# Fitting a nanobody to a SnoaL-like domain

How can a binder cover greasy side chains without stranding nearby charges away from water? That is the problem posed by this site on a SnoaL-like domain-containing protein from a Verrucomicrobiota bacterium. All structures here are computed, and each outcome compares scores of modelled interfaces, with nothing measured.

Target: MNEDAALSMLLRNLKHDQVYAKRISLDCVTFDTEEKTNAYFQFALRENHTAKCGGDPDTSPIVDRYRVYRASGKIEWLNAVEDNWQPYNRSRIK

Starting nanobody: DVQLVESGGGLVQPGGSLRLSCAASESLSDDSVLAWYRQGPGEQRELVAVIASDDFIEYADSVKGRFTISRDNAKNMVYLLMSNLRPEDTAVYYCNRLRGSPWGQGTQVTVSS

Predicted starting complex, target first:
């Protein structure tokens, strides 16, 4: 699958599972492709620091990182506490 | 590489409707992830609506129920139908890929009596 298809798949899963429903308004995030490899695309979800959303306008901290695998469509989530990639599971992401 | 050109802005009364258009310089596919943004006077640019494959559509809370994003891949077009417009919707509206690309000039929408 290409990069846009991978991003679409990630967005569908995040919306379906309501991963950010209590935490993040669409007004207040951006998406960035951090890495493209033969195996996967790596995306970062970042806070968009505007006057409306708050935070330091000179920063855009990462909320979460995801990998979408080109062949399988498998999604992994970076557990920043453990510093490892884990299978995407809505019950682990709060 | 993709150029996106906005049009359809104008002056409209509160409660009115307006349809914005976005023409892409390259073919759009069902996989394209496209978005509308807006920037009000003295404000930073904010995301308004996203359209992706498989009927994924998402709106900012401020426009839910009033704005409708759609696309026509055969015409390389993305649309934003705005209804029940309010003075706070006054902004320059831009379309772009969600993952980023160069910004166009935008199209001005002014909601005033």
């Amino acid at each position: 699958m290409n990069e846009d298809a991978a991003l679409s798949m990630l967005l569908r899963n995040l919306k379906h599972d309501q991963v950010y429903a209590k935490r993040i308004s669409l007004d207040c995030v951006t998406f960035d492709t951090e890495e493209k490899t033969n195996a996967y695309f790596q995306f970062a979800l970042r806070e968009n620091h505007t006057a409306k959303c708050g935070g330091d306008p000179d920063t855009s901290p990462i909320v979460d990182r995801y990998r979408v695998y080109r062949a399988s469509g498998k999604i992994e989530w970076l557990n920043a506490v453990e510093d490892n990639w884990q299978p995407y599971n809505r019950s682990r992401i709060k | 590489d993709v150029q996106l050109v906005e049009s359809g802005g104008g002056l409209v009364q509160p409660g009115g409707s307006l349809r914005l258009s976005c023409a892409a310089s390259e073919s759009l596919s069902d996989d394209s992830v496209l978005a509308w943004y807006r920037q009000g006077p003295g404000e930073q640019r904010e995301l308004v609506a996203v359209i992706a494959s498989d009927d994924f559509i998402e709106y900012a809370d401020s426009v839910k129920g009033r704005f409708t994003i759609s696309r026509d891949n055969a015409k390389n077009m993305v649309y934003l139908l705005m209804s029940n417009l309010r003075p706070e919707d006054t902004a320059v509206y831009y379309c772009n890929r969600l993952r980023g690309s160069p910004w166009g000039q935008g199209t001005q929408v002014t909601v005033s009596s």

Numbering is sequential along each chain, not by an antibody scheme. Residues are the binder's unless marked as the target's. Each trial modifies the incumbent, the best design so far.

## Trial 1

The start has no reliable pose. What follows from two CDR2 replacements, A to L at position 52 and D to E at position 54?

Prediction: The variant ranks worse. It also lacks a reliable pose, so contacts offer no explanation.

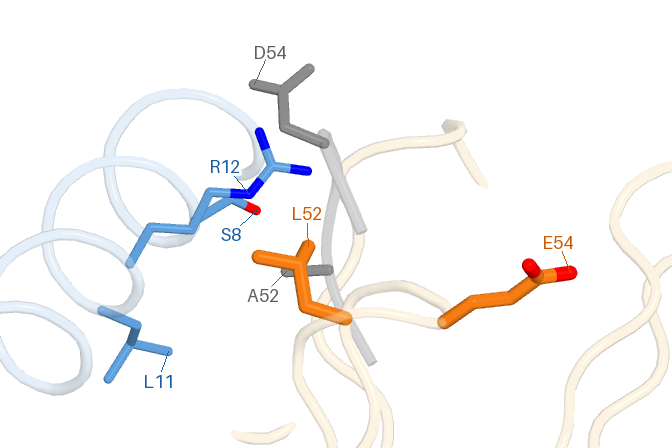
The replacements at 52 and 54 near target S8, L11 and R12, with old side chains gray, new ones orange and target residues blue. These views use one predicted model apiece and draw its polar contacts as dashes; the discussion ignores those that don't recur across predictions.

## Trial 2

What does R to T at position 99, in CDR3, do?

Prediction: This design is far superior by the score and becomes the incumbent. T99 hydrogen-bonds to target E3 and T33 and lies against target L7, F31, D32 and F43. Threonine probably fits where arginine is too long.

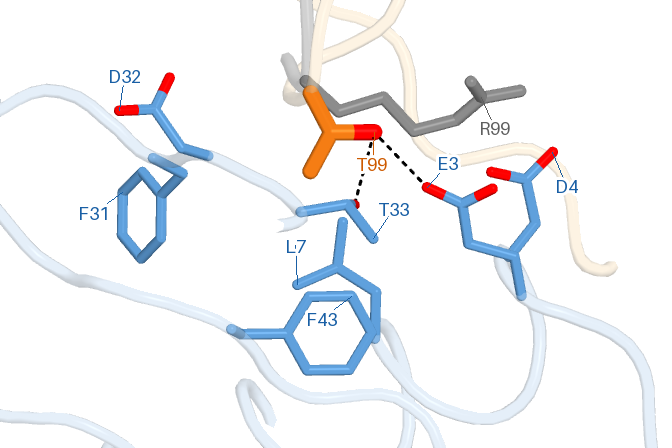
R to T at position 99, amid target E3, L7, F31 and T33.

## Trial 3

I57 has no steady contact, Y59 grazes target L26, and T99 bonds to target E3 and T33. What about I to Y at position 57, Y to R at position 59 and T to R at position 99?

Prediction: The effect is strongly negative, and the pose becomes uncertain. Restoring R99 is the likely cause, though not isolated here.

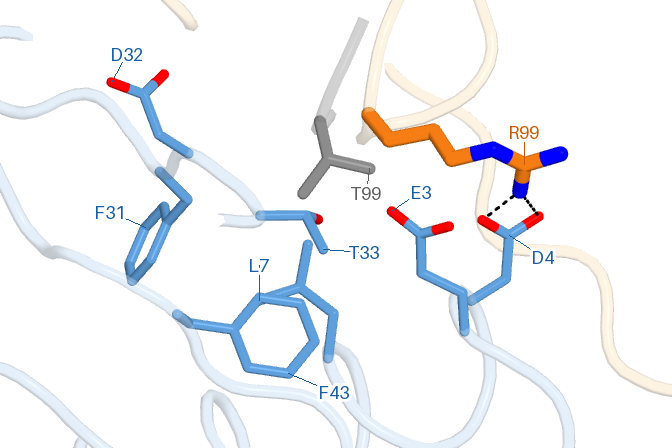
T to R at position 99, near target E3, L7 and T33.

## Trial 4

S32 in CDR1 brushes target D4, while T99 meets target L7 and F31. How do S to N at position 32 and T to G at position 99 fare?

Prediction: They rank far worse, with no dependable pose. Glycine forfeits threonine's side-chain contacts, although N32 may also hurt.

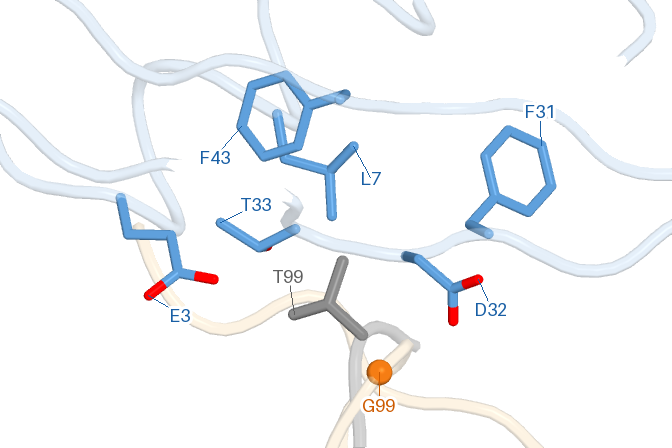
T to G at position 99, overlaid on the earlier pose beside target E3, L7 and F31.

## Trial 5

S32 skims target D4, V33 contacts target D4, L7 and S8, and S53 hydrogen-bonds to target R12. What comes of S to M at position 32, V to A at position 33 and S to T at position 53?

Prediction: The result is inferior by the score. The pose shifts, A33 reaches only target D4, and T53 loses the hydrogen bond. These losses may outweigh new bonds elsewhere.

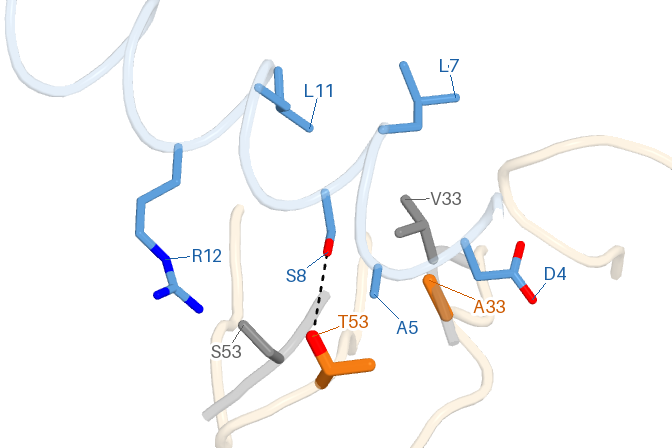
The replacements at 33 and 53, near target D4, L7, S8 and R12.

## Trial 6

S32 lightly touches target D4, and A52 rests on target S8. What about S to A at position 32 with A to L at position 52?

Prediction: The pair is predicted to bind more tightly and is kept. A32 sits against target D4, and L52 spans target S8 and R12. Added nonpolar contact plausibly helps. L52 also appears in trial 1, but with a different partner and before T99.

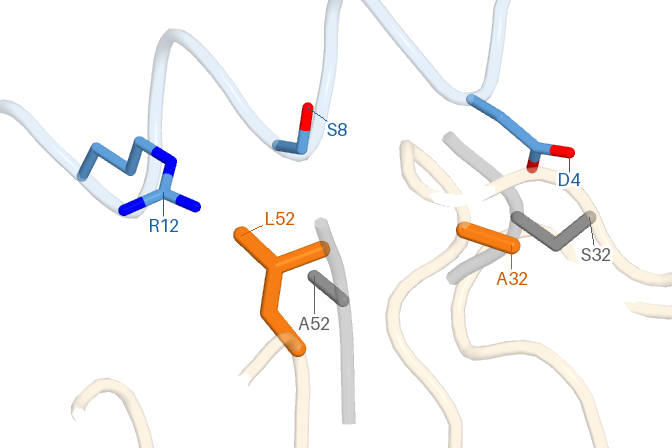
The replacements at 32 and 52, beside target D4, S8 and R12.

## Trial 7

R97 in CDR3 forms a salt bridge with target D4. What does R to V at position 97 bring?

Prediction: A large negative effect follows, and no convincing pose remains. Valine cannot pair with the acid, a likely explanation.

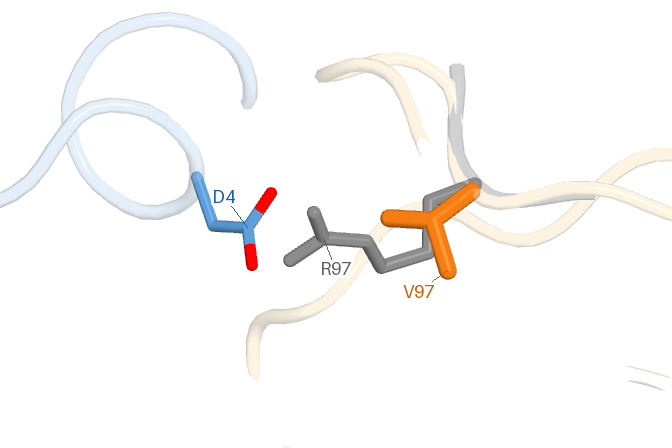
R to V at position 97, overlaid on the earlier pose by target D4.

## Trial 8

I57 grazes target K15, L98 lies on target L7 and F31, and T99 now hydrogen-bonds to target D4. How do I to P at position 57, L to I at position 98 and T to N at position 99 compare?

Prediction: They rank far worse, leaving placement uncertain. Proline may distort CDR2, or the reshaped CDR3 may fit poorly.

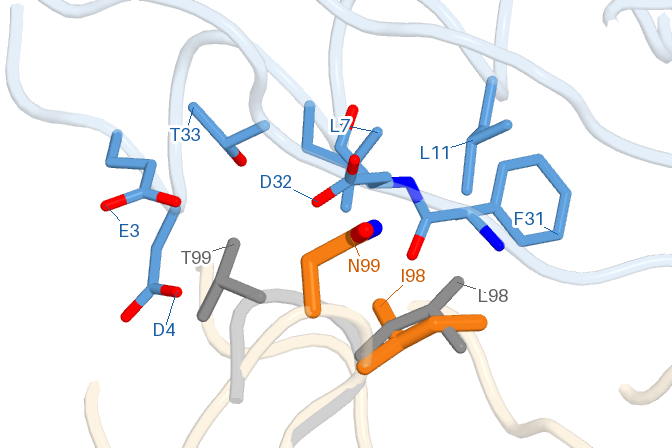
The replacements at 98 and 99, overlaid on the earlier pose near target D4, L7 and F31.

## Trial 9

E58 in CDR2 makes a salt bridge with target K15. What happens with E to L at position 58?

Prediction: Binding is expected to be much weaker. L58 contacts target L26, which apparently cannot compensate for the lost charge pair.

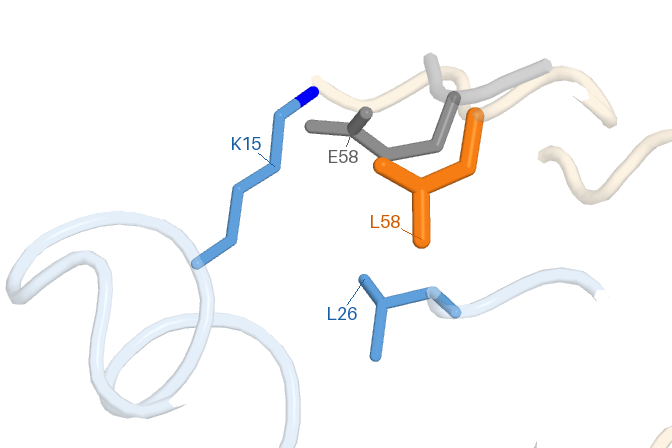
E to L at position 58, with target K15 and L26.

## Trial 10

Y59 only skims target L26. Does Y to L at position 59 matter?

Prediction: The ranking is essentially unchanged, and the incumbent stays. Leucine makes the same glancing contact, suggesting the ring contributes little.

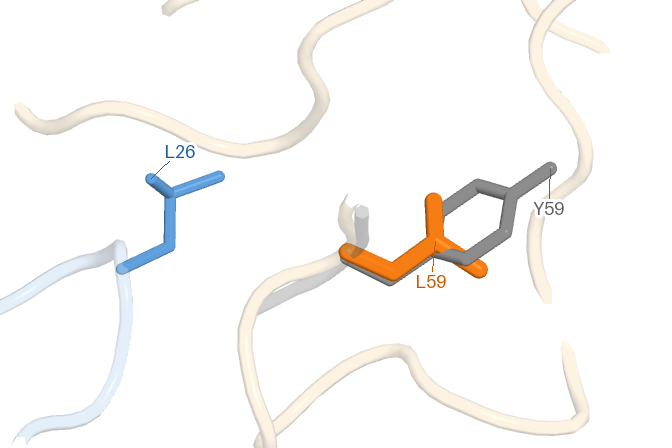
Y to L at position 59, beside target L26.

## Trial 11

D31 in CDR1 leans on target A5, and Y59 brushes target L26. What of D to G at position 31 and Y to R at position 59?

Prediction: The variant is far inferior by the score. G31 merely grazes target D4, while R59 still brushes target L26. A looser loop or the added positive charge could be responsible.

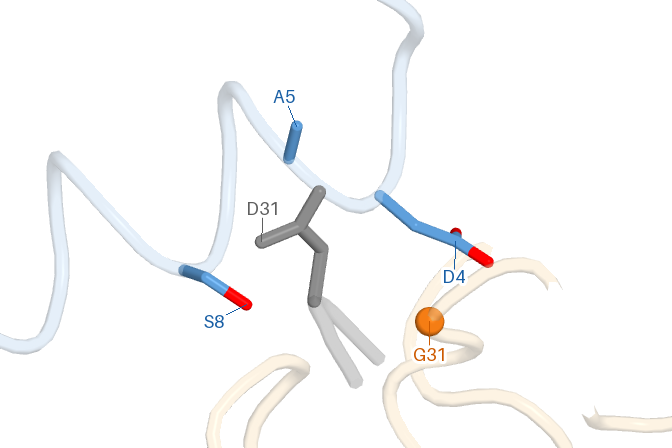
D to G at position 31, near target D4, A5 and S8.

## Trial 12

A32 meets target D4, L52 covers target S8 and R12, and Y59 grazes target L26. What follows A to N at position 32, L to F at position 52 and Y to P at position 59?

Prediction: The design ranks far worse and has no trustworthy pose. Crowding by phenylalanine and strain from proline are both plausible.

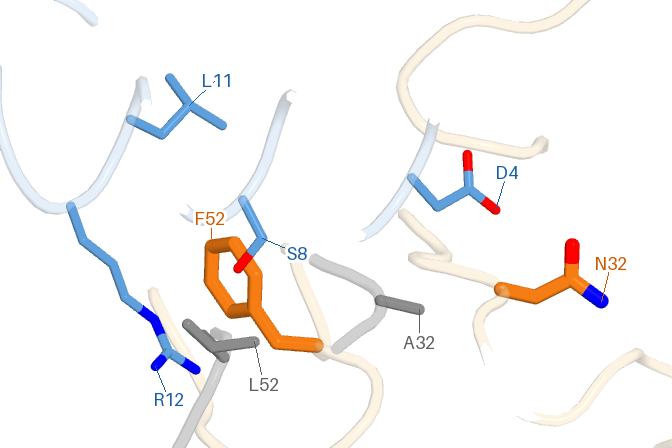
The replacements at 32 and 52, with target D4, S8, L11 and R12.

## Trial 13

L52 touches target S8 and R12; F56, target L11, R12 and K15; L98, target L7 and F31. What about L to Y at position 52, F to D at position 56 and L to V at position 98?

Prediction: Much weaker binding is predicted, with no settled pose. Lost hydrophobic coverage may contribute, as may bulk at 52.

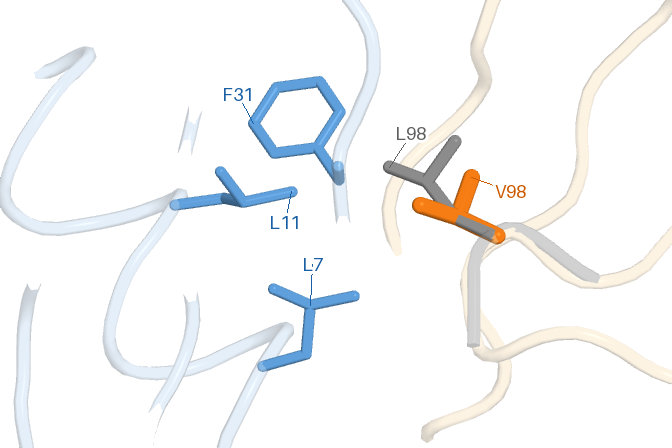
L to V at position 98, overlaid on the earlier pose near target L7, L11 and F31.

## Trial 14

F56 and L98 cover those same patches, and I57 skims target K15. How do F to D at position 56, I to Y at position 57 and L to E at position 98 fare?

Prediction: The effect is strongly negative, and the pose is unresolved. Burying acids against greasy surfaces is probably costly.

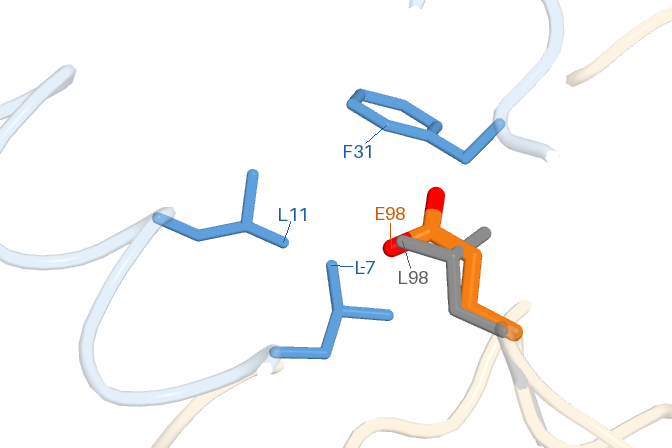
L to E at position 98, overlaid on the earlier pose near target L7, L11 and F31.

## Trial 15

R97 pairs with target D4. What does the polar replacement R to S at position 97 do?

Prediction: It ranks far worse, without a reliable pose. Serine and valine both falter here, suggesting that arginine's charge and reach matter.

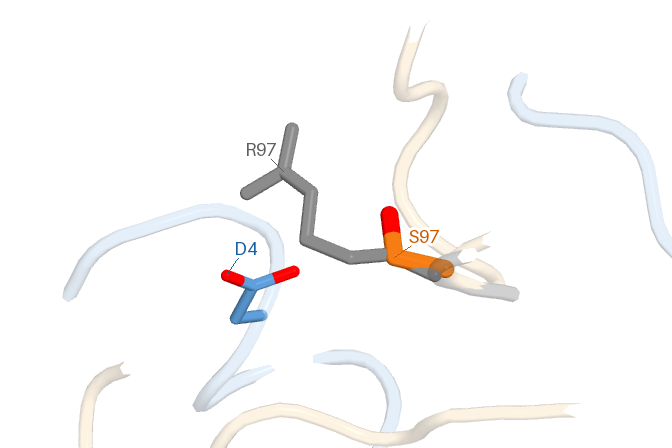
R to S at position 97, overlaid on the earlier pose by target D4.

## Trial 16

D30 lacks steady contact, A32 meets target D4, and E58 pairs with target K15. What comes of D to S at position 30, A to S at position 32 and E to L at position 58?

Prediction: The combination is far inferior by the score. S32 hydrogen-bonds to target D4 and L58 rests on target K15, but the missing salt bridge probably dominates, as in trial 9.

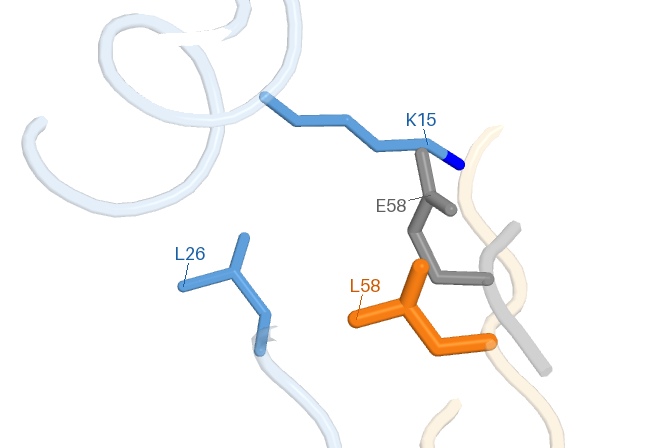
E to L at position 58, beside target K15 and L26.

## Trial 17

A32 contacts target D4, L52 spans target S8 and R12, and S53 now just grazes target R12. What about A to M at position 32, L to I at position 52 and S to A at position 53?

Prediction: The effect is positive, and all three are kept. M32 and A53 retain their partners, while I52 adds target L11 and V33 regains target L7. Closer packing along the helix may explain the gain, though no replacement is isolated.

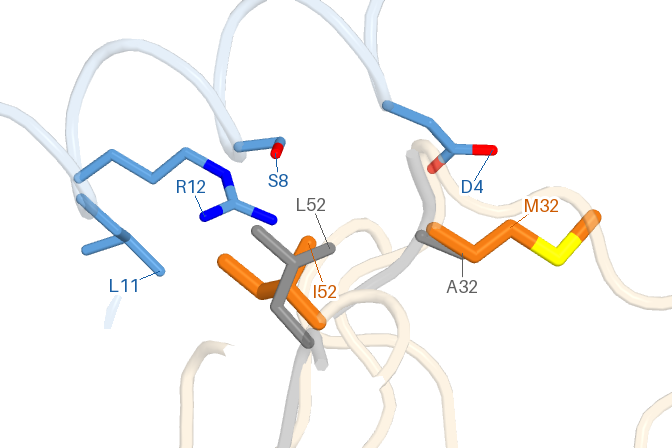
The replacements at 32 and 52, near target D4, S8, L11 and R12.

## Trial 18

D31 touches target A5, D55 salt-bridges to target R12, and F56 covers target L11, R12 and K15. What follows D to I at position 31, D to N at position 55 and F to S at position 56?

Prediction: The variant ranks far worse and cannot be placed reliably. Removing a charge pair and an aromatic ring together likely undermines CDR2's hold.

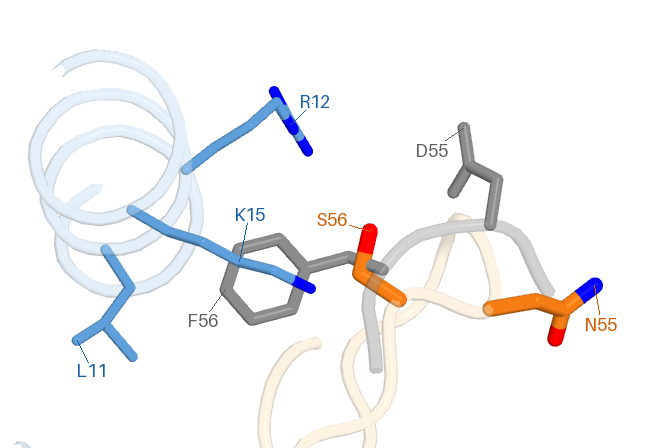
The replacements at 55 and 56, beside target L11, R12 and K15.

## What this target asks of a binder

The best design comes from trial 17 and ranks far better than the start, carrying M32, I52, A53 and T99 in a confidently modelled interface.

Final nanobody: DVQLVESGGGLVQPGGSLRLSCAASESLSDDMVLAWYRQGPGEQRELVAVIIADDFIEYADSVKGRFTISRDNAKNMVYLLMSNLRPEDTAVYYCNRLTGSPWGQGTQVTVSS

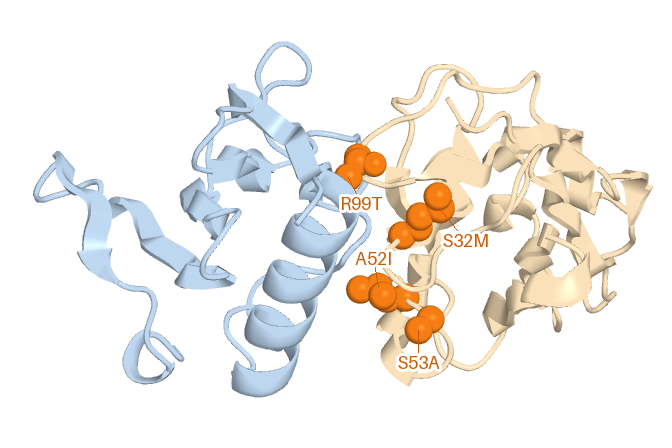
The final complex, target pale blue and binder pale orange, with side chains that differ from the start as orange spheres.

The predictions favor compact, polar threonine at 99, beside target E3, D4 and L7. They also favor complementary charges along the target helix: R97 for target D4, E58 for target K15 and, less directly tested, D55 for target R12.

Between those charges, combined replacements point toward nonpolar side chains: V33 and I52 around target S8 and L11, F56 across target L11, R12 and K15, and L98 on target L7 and F31. Framework residues add untested contacts, including L47 on target L26 and F31, while position 59 tolerates leucine.

The predictions argue against neutralizing 97 or 58 and against arginine at 99. More tentatively, they disfavor glycine or asparagine at 99, aromatic rings at 52, and acidic or smaller side chains at 56 and 98.